Scientist: The target is a phospholipase from the Terrabacteria group, or possibly one domain of it: MAVVLDIGDGVGALVLYLPAAYRGREIEVSPVGDEGRRTHTGALERRTARGAFCAAVYPALAEGWWRIWGDDPALPSRALIESGAVSEVDWR

The starting antibody Fv, numbered sequentially along each chain, is: VH: EVQLVESGGGLVQPGGSLRLSCAASGFSLSSHATTWVRQAPGKGLEWIGYISGKGGRTYYASWAKSRSTISRDTSKNTVYLQMGSLRAEDMAVYYCARTSSGAYSSGGAWGQGTTVTVSS VL: AIRMTQSPSSFSASTGDRVTITCQASESIIEFLSWYQQKPGKAPKLLIYYADKLQSGVPSRFSGSGSGTDFTLTISSLQPEDFATYYCAQLLLLSTKEKVFGGGTKVEIK

Structure prediction before any mutation:
């Protein structure tokens, strides 16, 4: 089923761009300061006229800083979520 | 009912500045983002900048960043646009809008606009 | 900065025509594309969000398609009230991608 964004009212979204090797993996995120409260989404292949890529889309996250859980400390691990907007993090 | 009303337009001199207001009703600015957009006579829509809801964080188009400030007063439920160093190309209708995505917040509300004229 | 190219910039059409307008982004915006309608003297009105989702209250003759960089707005049977200017827009992505409108497509009476 296609992702449905429903953002505004203190809620934003996050797109995490991923290498193809991540296809089907679930990647957890949590609010900074509440890191036991994790949520996740799966990495999905997306198609464009110019080719395919992999991304995880978190369609409704509360405004504020979020941690992205991963094993590679060189990758960006935080995102600031803004109401009515889509934040982007690139792990490719 | 959600409503946005722009004000503060009028005639300005080149090199001068403007301060526009966007009064919101029917929702709280602290929970919704607000966007400024302009349209020069006979031209297309041009994004200026945006202020987020809860955090009040501002983002600007690269052309606007050096001479524009978006701010708000949540006690008056009002967003402001200040722009300095005005030029002829800044002549436009200025809109504020609540831009959202989703079933109950999509499409938001747009004001009717306020017109800024830059004299020669 | 991301660029949005709409085609055509204008054209003439008759009531009942199938109308297709295209929008191309200089970089992938996934599905984060909206379509707006604007009539003279009025503020823009949202028609389509997230590439293909119809805004509430918008007639079903409007549809959107596309993903990544290439997007299309279709009006299946043009009505008298559809003579207007149409804009694609990326207004959601925050990061290094600037929010932008396409140049617009004016649909005129033939």
């Amino acid at each position: 089923m296609a992702v449905v964004l429903d953002i505004g009212d203190g809620v934003g979204a996050l797109v995490l761009y991923l290498p193809a090797a991540y296809r089907g993996r679930e990647i957890e995120v949590s609010p900074v300061g509440d890191e036991g409260r994790r949520t996740h989404t799966g990495a999905l292949e997306r198609r464009t006229a110019r080719g395919a890529f992999c991304a995880a889309v978190y369609p409704a996250l509360a405004e504020g800083w979020w941690r992205i859980w991963g094993d590679d400390p060189a990758l960006p691990s935080r995102a600031l979520i803004e109401s009515g907007a889509v934040s982007e993090v690139d792990w490719r | 009912e959600v409503q946005l009303v722009e004000s503060g337009g009028g005639l300005v001199q080149p090199g001068g500045s403007l301060r526009l207001s966007c009064a919101a009703s029917g929702f709280s600015l602290s929970s919704h983002a607000t966007t400024w957009v302009r349209q020069a006579p006979g031209k297309g829509l041009e994004w200026i900048g945006y202020i987020s809801g809860k955090g009040g964080r501002t983002y600007y188009a690269s052309w606007a960043k050096s001479r524009s400030t978006i701010s708000r007063d949540t006690s008056k439920n009002t967003v402001y646009l200040q722009m300095g160093s005005l030029r002829a190309e800044d002549m436009a209708v200025y809109y504020c809008a609540r831009t959202s995505s989703g079933a109950y917040s999509s499409g938001g509300a747009w004001g009717q606009g306020t017109t800024v004229t830059v004299s020669s | 900065a991301i660029r949005m190219t709409q085609s055509p910039s204008s054209f003439s059409a008759s009531t009942g025509d199938r109308v297709t307008i295209t929008c191309q982004a200089s970089e992938s915006i996934i599905e984060f594309l909206s379509w707006y309608q604007q009539k003279p003297g009025k503020a823009p009105k949202l028609l389509i969000y997230y590439a293909d989702k119809l805004q509430s209250g918008v007639p079903s003759r409007f549809s959107g398609s596309g993903s990544g960089t290439d997007f299309t707005l279709t009006i299946s049977s043009l009505q008298p009230e559809d003579f207007a200017t149409y804009y694609c827009a990326q207004l959601l992505l925050l990061s290094t991608k600037e929010k932008v409108f396409g140049g617009g497509t004016k649909v005129e009476i033939k």

Colleague: All structures and effects on binding here are computed predictions rather than measurements.

Scientist: The first candidate has S to M at position H:101, in heavy-chain CDR-H3, and Y to M at position L:50, in light-chain CDR-L2. What happens?

Colleague: It ranks about the same, so the parent sequence stays. H:M101 keeps the backbone hydrogen bond to target I7 but stops packing against it. L:Y50 lies against target V3 and L5, whereas methionine reaches only L5.

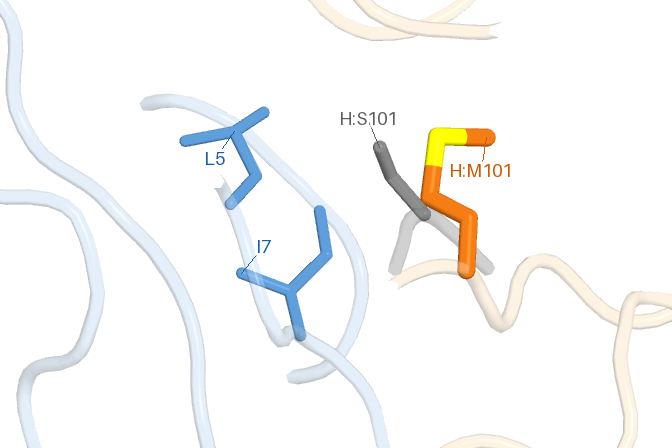
S to M at position H:101 near target L5 and I7, with the old side chain gray, the new one orange and target residues blue. Each close-up shows one of several predicted models, with close polar atoms joined by dashes; the description keeps to bonds found in a majority of the models.

Scientist: What about Y to L at position H:50, in CDR-H2?

Colleague: Predicted binding is essentially unchanged, and the edit is not kept. The tyrosine only grazes target E82 and A85, and leucine makes no lasting contact, so there seems little to lose in this pose.

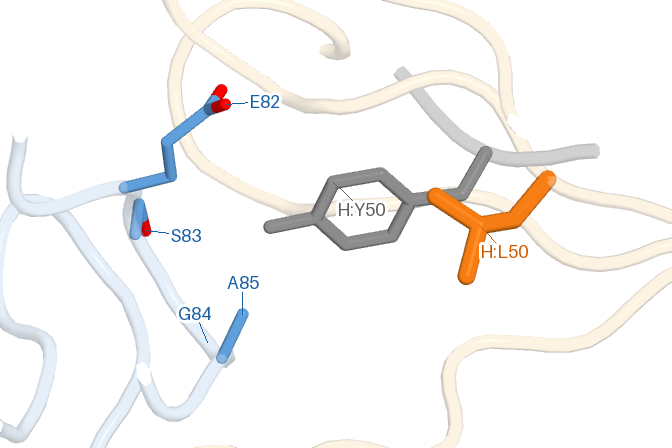
Y to L at position H:50, beside target E82, S83, G84 and A85.

Scientist: And S to R at position L:95, in CDR-L3?

Colleague: That is expected to hurt, and is dropped. Serine sits against target E88. Arginine might seem a natural partner for that acid, but the candidate cannot be placed reliably, so the contacts offer no explanation.

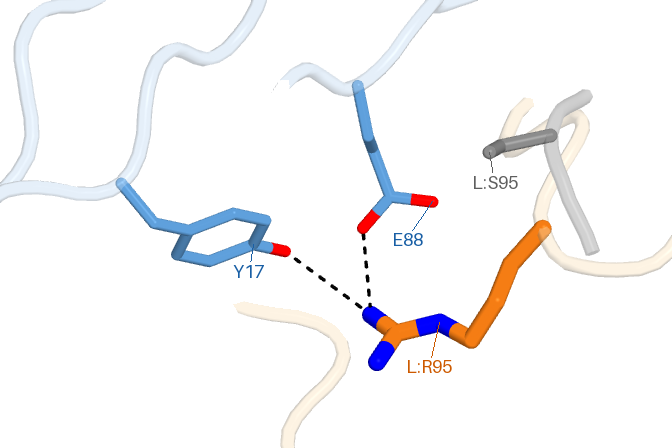
S to R at position L:95, near target Y17 and E88.

Scientist: How does K to R at position H:54, in CDR-H2, fare alongside L to N at position L:94, in CDR-L3?

Colleague: The candidate is predicted to bind more weakly and is set aside. In the parent sequence, H:K54 rests on target E63, while L:L94 packs against target E82, A85 and V86 and pairs its backbone with V86. The new pose is uncertain. Polar asparagine may replace leucine's packing poorly, but this candidate cannot separate the edits.

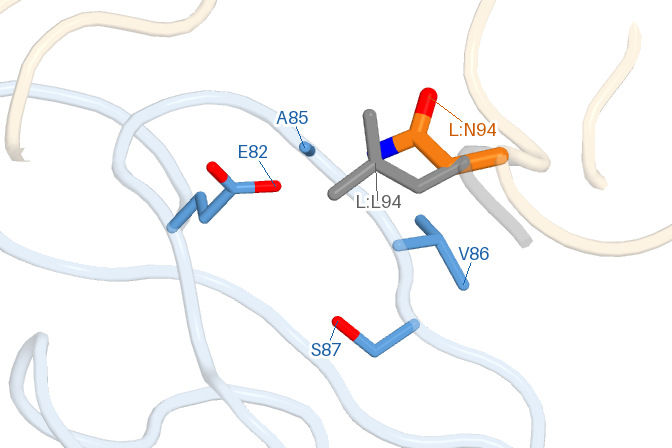
L to N at position L:94, among target E82, A85, V86 and S87.

Scientist: What does S to A at position H:101 do?

Colleague: It ranks higher and becomes the parent sequence. Alanine keeps the backbone hydrogen bond to target I7 without serine's packing there. Elsewhere, H:H32 gains contact with target G8, and L:L92 with target I7. A smaller side chain may let the neighboring loops settle closer.

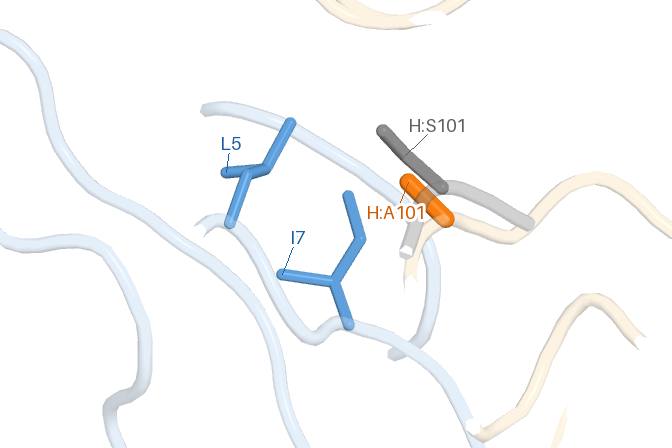
S to A at position H:101, beside target L5 and I7.

Scientist: And K to R at position H:54 on its own?

Colleague: It is computed to be neutral, so lysine stays. Both long, positive side chains lie against target E63. That points to L:N94 as the likely problem in the earlier pair, although the parent sequence has since changed.

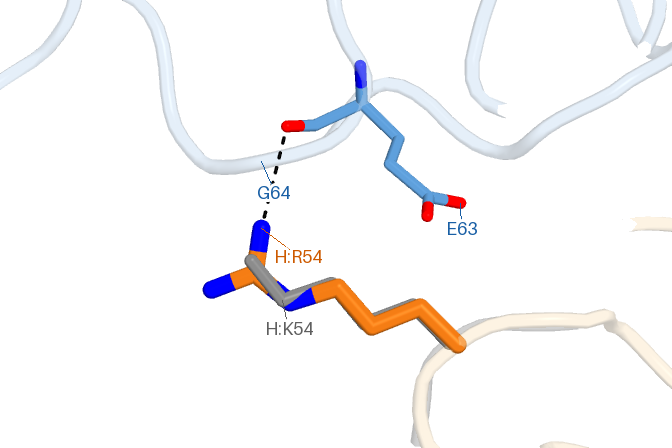
K to R at position H:54, near target E63 and G64.

Scientist: Within CDR-H3, what about T to D at position H:99 with A to G at position H:103?

Colleague: This candidate is predicted to bind more tightly, and both edits carry forward. H:T99 merely brushes target G84, whereas aspartate hydrogen-bonds to target S83, despite the like charge of target E63 nearby. Position H:103 trades a backbone hydrogen bond to target D6 for one to the backbone of G84.

The pose shifts too. H:G102 bonds to the backbone of target V11, H:Y104 meets target A60, and L:F32 meets target A13. Meanwhile H:S31 loses its bonds to target G10 and S83, and H:H32 leaves target G8. Glycine's flexibility may permit the rearrangement, but neither edit can be credited alone.

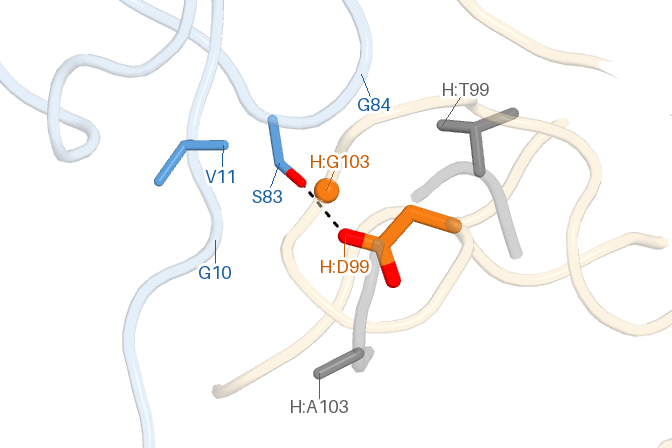
T to D at position H:99 and A to G at position H:103, near target G10, V11, S83 and G84, with the old binder laid onto the new pose.

Scientist: What comes of Y to F at position H:50 with A to V at position H:101?

Colleague: It is expected to be a weaker binder, and neither edit stays. H:Y50 now packs against target E82 and hydrogen-bonds to the S83 backbone; phenylalanine lacks the hydroxyl and contacts G84 instead. H:A101 no longer has a stable contact, while valine presses against target V11, G12, G84 and A85. The binder moves, regaining the H:S31 bond to target G10 but losing those from H:D99 and H:G102. The added packing apparently does not make up the difference.

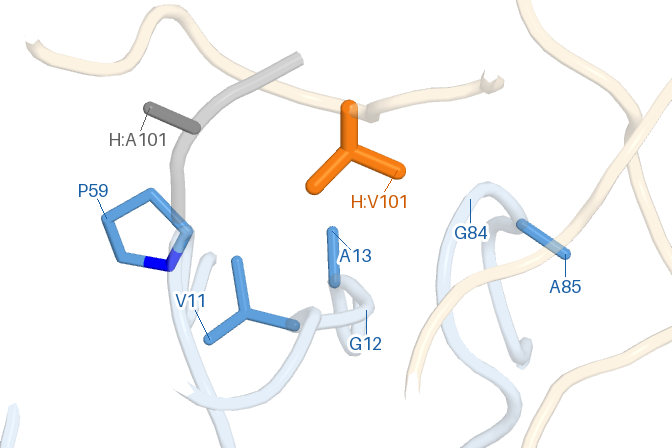
A to V at position H:101, near target V11, G12, G84 and A85, with the old binder laid onto the new pose.

Scientist: In CDR-H1, how about F to Y at position H:27 and S to Y at position H:31?

Colleague: The pair ranks lower and is discarded. Position H:27 goes from no persistent contact to skimming target D6. H:S31 only grazes target G8, whereas tyrosine packs against D9 and bonds backbone to backbone with G10. The pose changes, and H:D99, H:G102 and H:G103 lose their hydrogen bonds, suggesting that CDR-H1 gains at CDR-H3's expense.

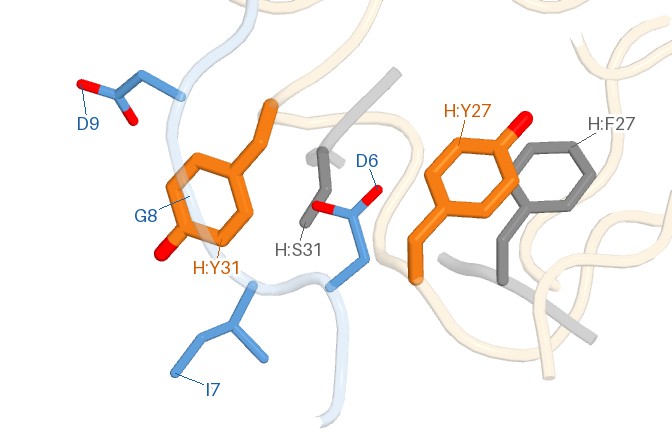
F to Y at position H:27 and S to Y at position H:31, beside target D6, I7, G8 and D9.

Scientist: And S to L at position H:105, in CDR-H3, with Y to N at position L:50?

Colleague: This one is predicted to bind far more weakly, so the parent sequence stands. H:S105 lightly touches target G84, while L:Y50 lies against target P59 and hydrogen-bonds to its backbone. Asparagine may be too short, or leucine too bulky, but without a dependable pose the cause stays open.

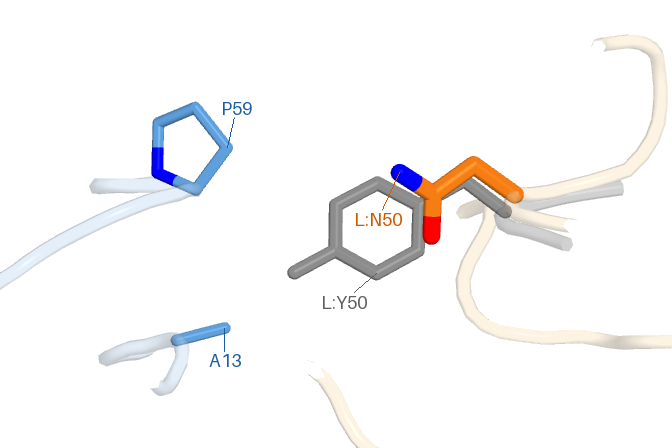
Y to N at position L:50, near target A13 and P59, with the candidate laid onto the parent sequence's pose.

Scientist: In CDR-L3, what about L to R at position L:93 and L to I at position L:94?

Colleague: Together they are computed to be favorable, giving a new parent sequence. Leucine at L:93 contacts target V86; arginine instead lies along target E88 and forms a salt bridge with it. L:I94 keeps the packing against target E82 and A85 and the backbone bond to V86, and adds packing against V86. L:L91 also gains target G84. Charge pairing and a snugger nonpolar fit may both contribute.

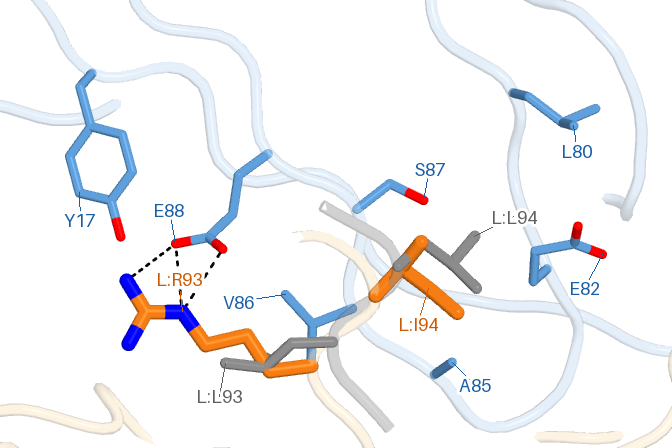
L to R at position L:93 and L to I at position L:94, near target E82, A85, V86 and E88.

Scientist: In the same loop, what does L to H at position L:91 do?

Colleague: It ranks far lower, so leucine stays. Leucine fits against target G84 and V86, while histidine scarcely reaches V86. As the pose shifts, H:Y50 loses its packing with target E82, H:Y104 leaves target V11, and L:Y50 loses its bond to target P59. A rigid, polar ring probably suits this nonpolar spot poorly.

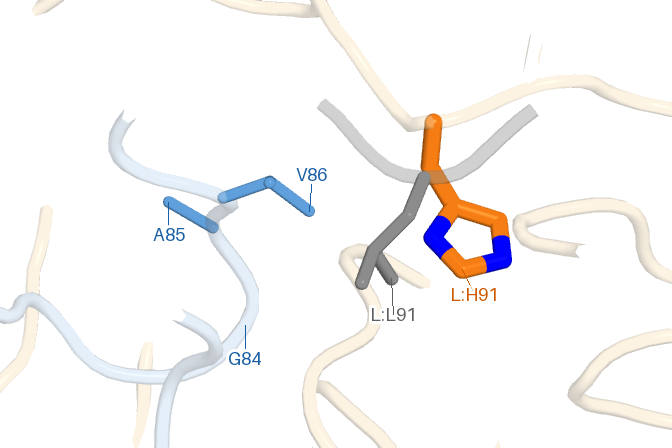
L to H at position L:91, beside target G84, A85 and V86.

Scientist: How about Y to N at position H:59, in CDR-H2, with S to L at position L:95?

Colleague: That pair is expected to hurt greatly and is dropped. H:Y59 packs against and hydrogen-bonds to target E82, while the shorter asparagine holds no contact. L:S95 now hydrogen-bonds to target E88, which leucine's side chain cannot do and only brushes. The binder shifts, and L:R93 loses its packing against E88 too. Either edit could be responsible.

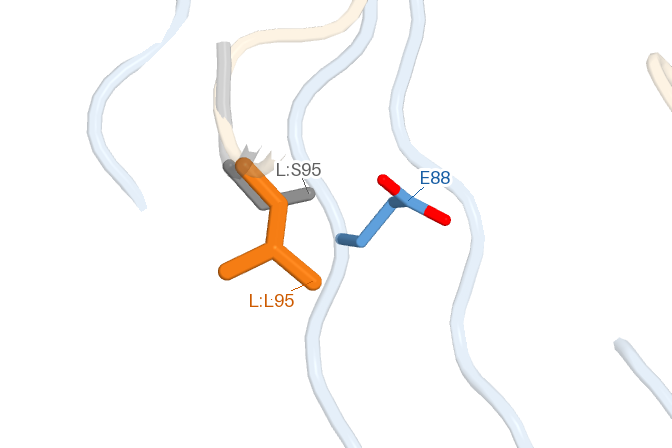
S to L at position L:95, beside target E88.

Scientist: And I to M at position L:30, in CDR-L1, with L to I at position L:92, in CDR-L3?

Colleague: A weaker binder is expected, so neither is kept. L:I30 covers the hydrophobic target residues V15, F53 and V57; methionine keeps V15 but trades the others for R46. Both residues at L:92 contact target A85 and bond to the V86 backbone. The pose moves, breaking H:G103's bond to target G84. Lost hydrophobic cover is a plausible cause, though an effect of L:I92 cannot be excluded.

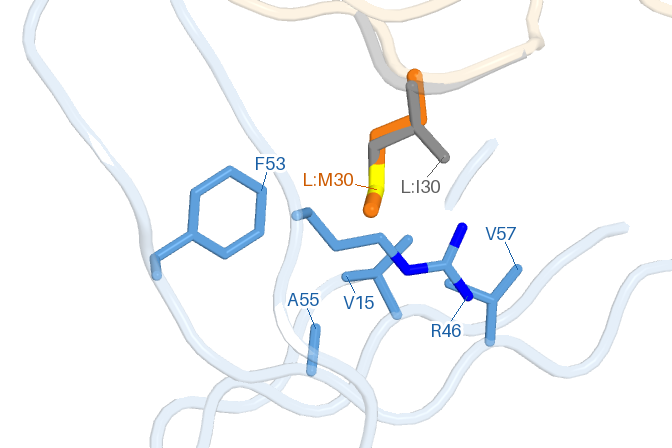
I to M at position L:30, among target V15, R46, F53 and V57.

Scientist: What happens with Y to F at position H:50 and Y to F at position L:50?

Colleague: The candidate is predicted to bind much more weakly, and both tyrosines stay. H:F50 still contacts target E82 and L:F50 target P59, but the hydrogen bonds to the S83 and P59 backbones vanish and the pose shifts. Only hydroxyls are removed, so at least one appears important.

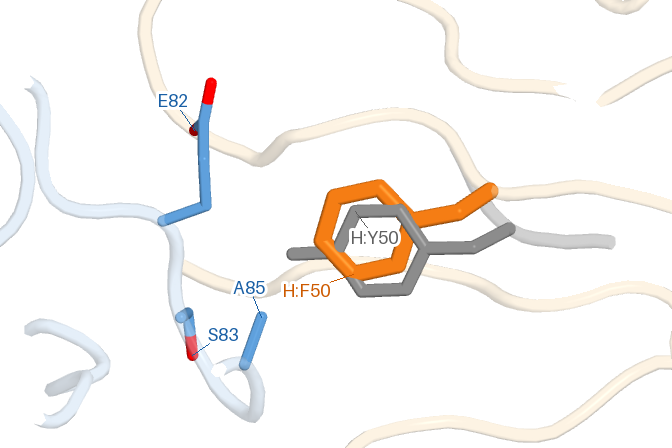
Y to F at position H:50, beside target E82, S83 and A85.

Scientist: Which design is best overall?

Colleague: The one carrying H:D99, H:A101, H:G103, L:R93 and L:I94. It ranks far higher than the start, with a confidently predicted interface: VH: EVQLVESGGGLVQPGGSLRLSCAASGFSLSSHATTWVRQAPGKGLEWIGYISGKGGRTYYASWAKSRSTISRDTSKNTVYLQMGSLRAEDMAVYYCARDSAGGYSSGGAWGQGTTVTVSS VL: AIRMTQSPSSFSASTGDRVTITCQASESIIEFLSWYQQKPGKAPKLLIYYADKLQSGVPSRFSGSGSGTDFTLTISSLQPEDFATYYCAQLLRISTKEKVFGGGTKVEIK

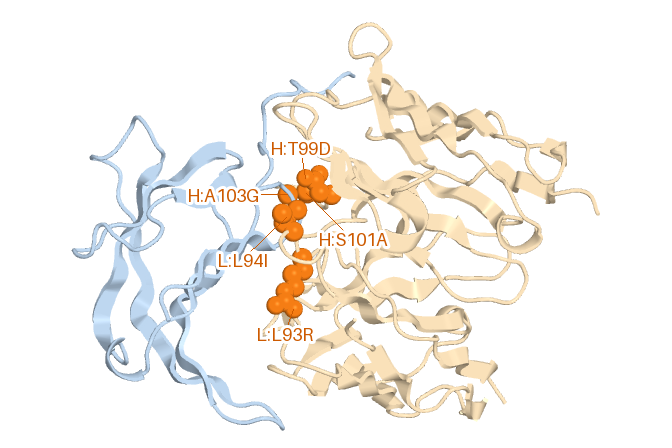
The final complex, with the target pale blue, the binder pale orange and side chains that differ from the start as orange spheres.

Scientist: So what does this target want from a binder?

Colleague: The predictions favor a grip on the target's E82 to E88 stretch. Backbone hydrogen bonds join H:G103 to target G84, and L:L92 and L:I94 to target V86, with aliphatic packing from L:L91 and L:I94. The acids take positive or hydrogen-bonding partners: H:R57 for target E63 and E82, H:Y59 for E82, and L:R93 and L:S95 for E88. H:D99 bonds to target S83.

They also favor tyrosines at H:50 and L:50, whose hydroxyls reach the target backbone, a small residue at H:101, and isoleucine at L:30 over target V15, F53 and V57. They disfavor polar replacements at L:91 and probably L:94, and arginine at L:95. Judging from paired edits, they also disfavor added bulk in CDR-H1 or CDR-H3 that gains contacts at the cost of existing hydrogen bonds.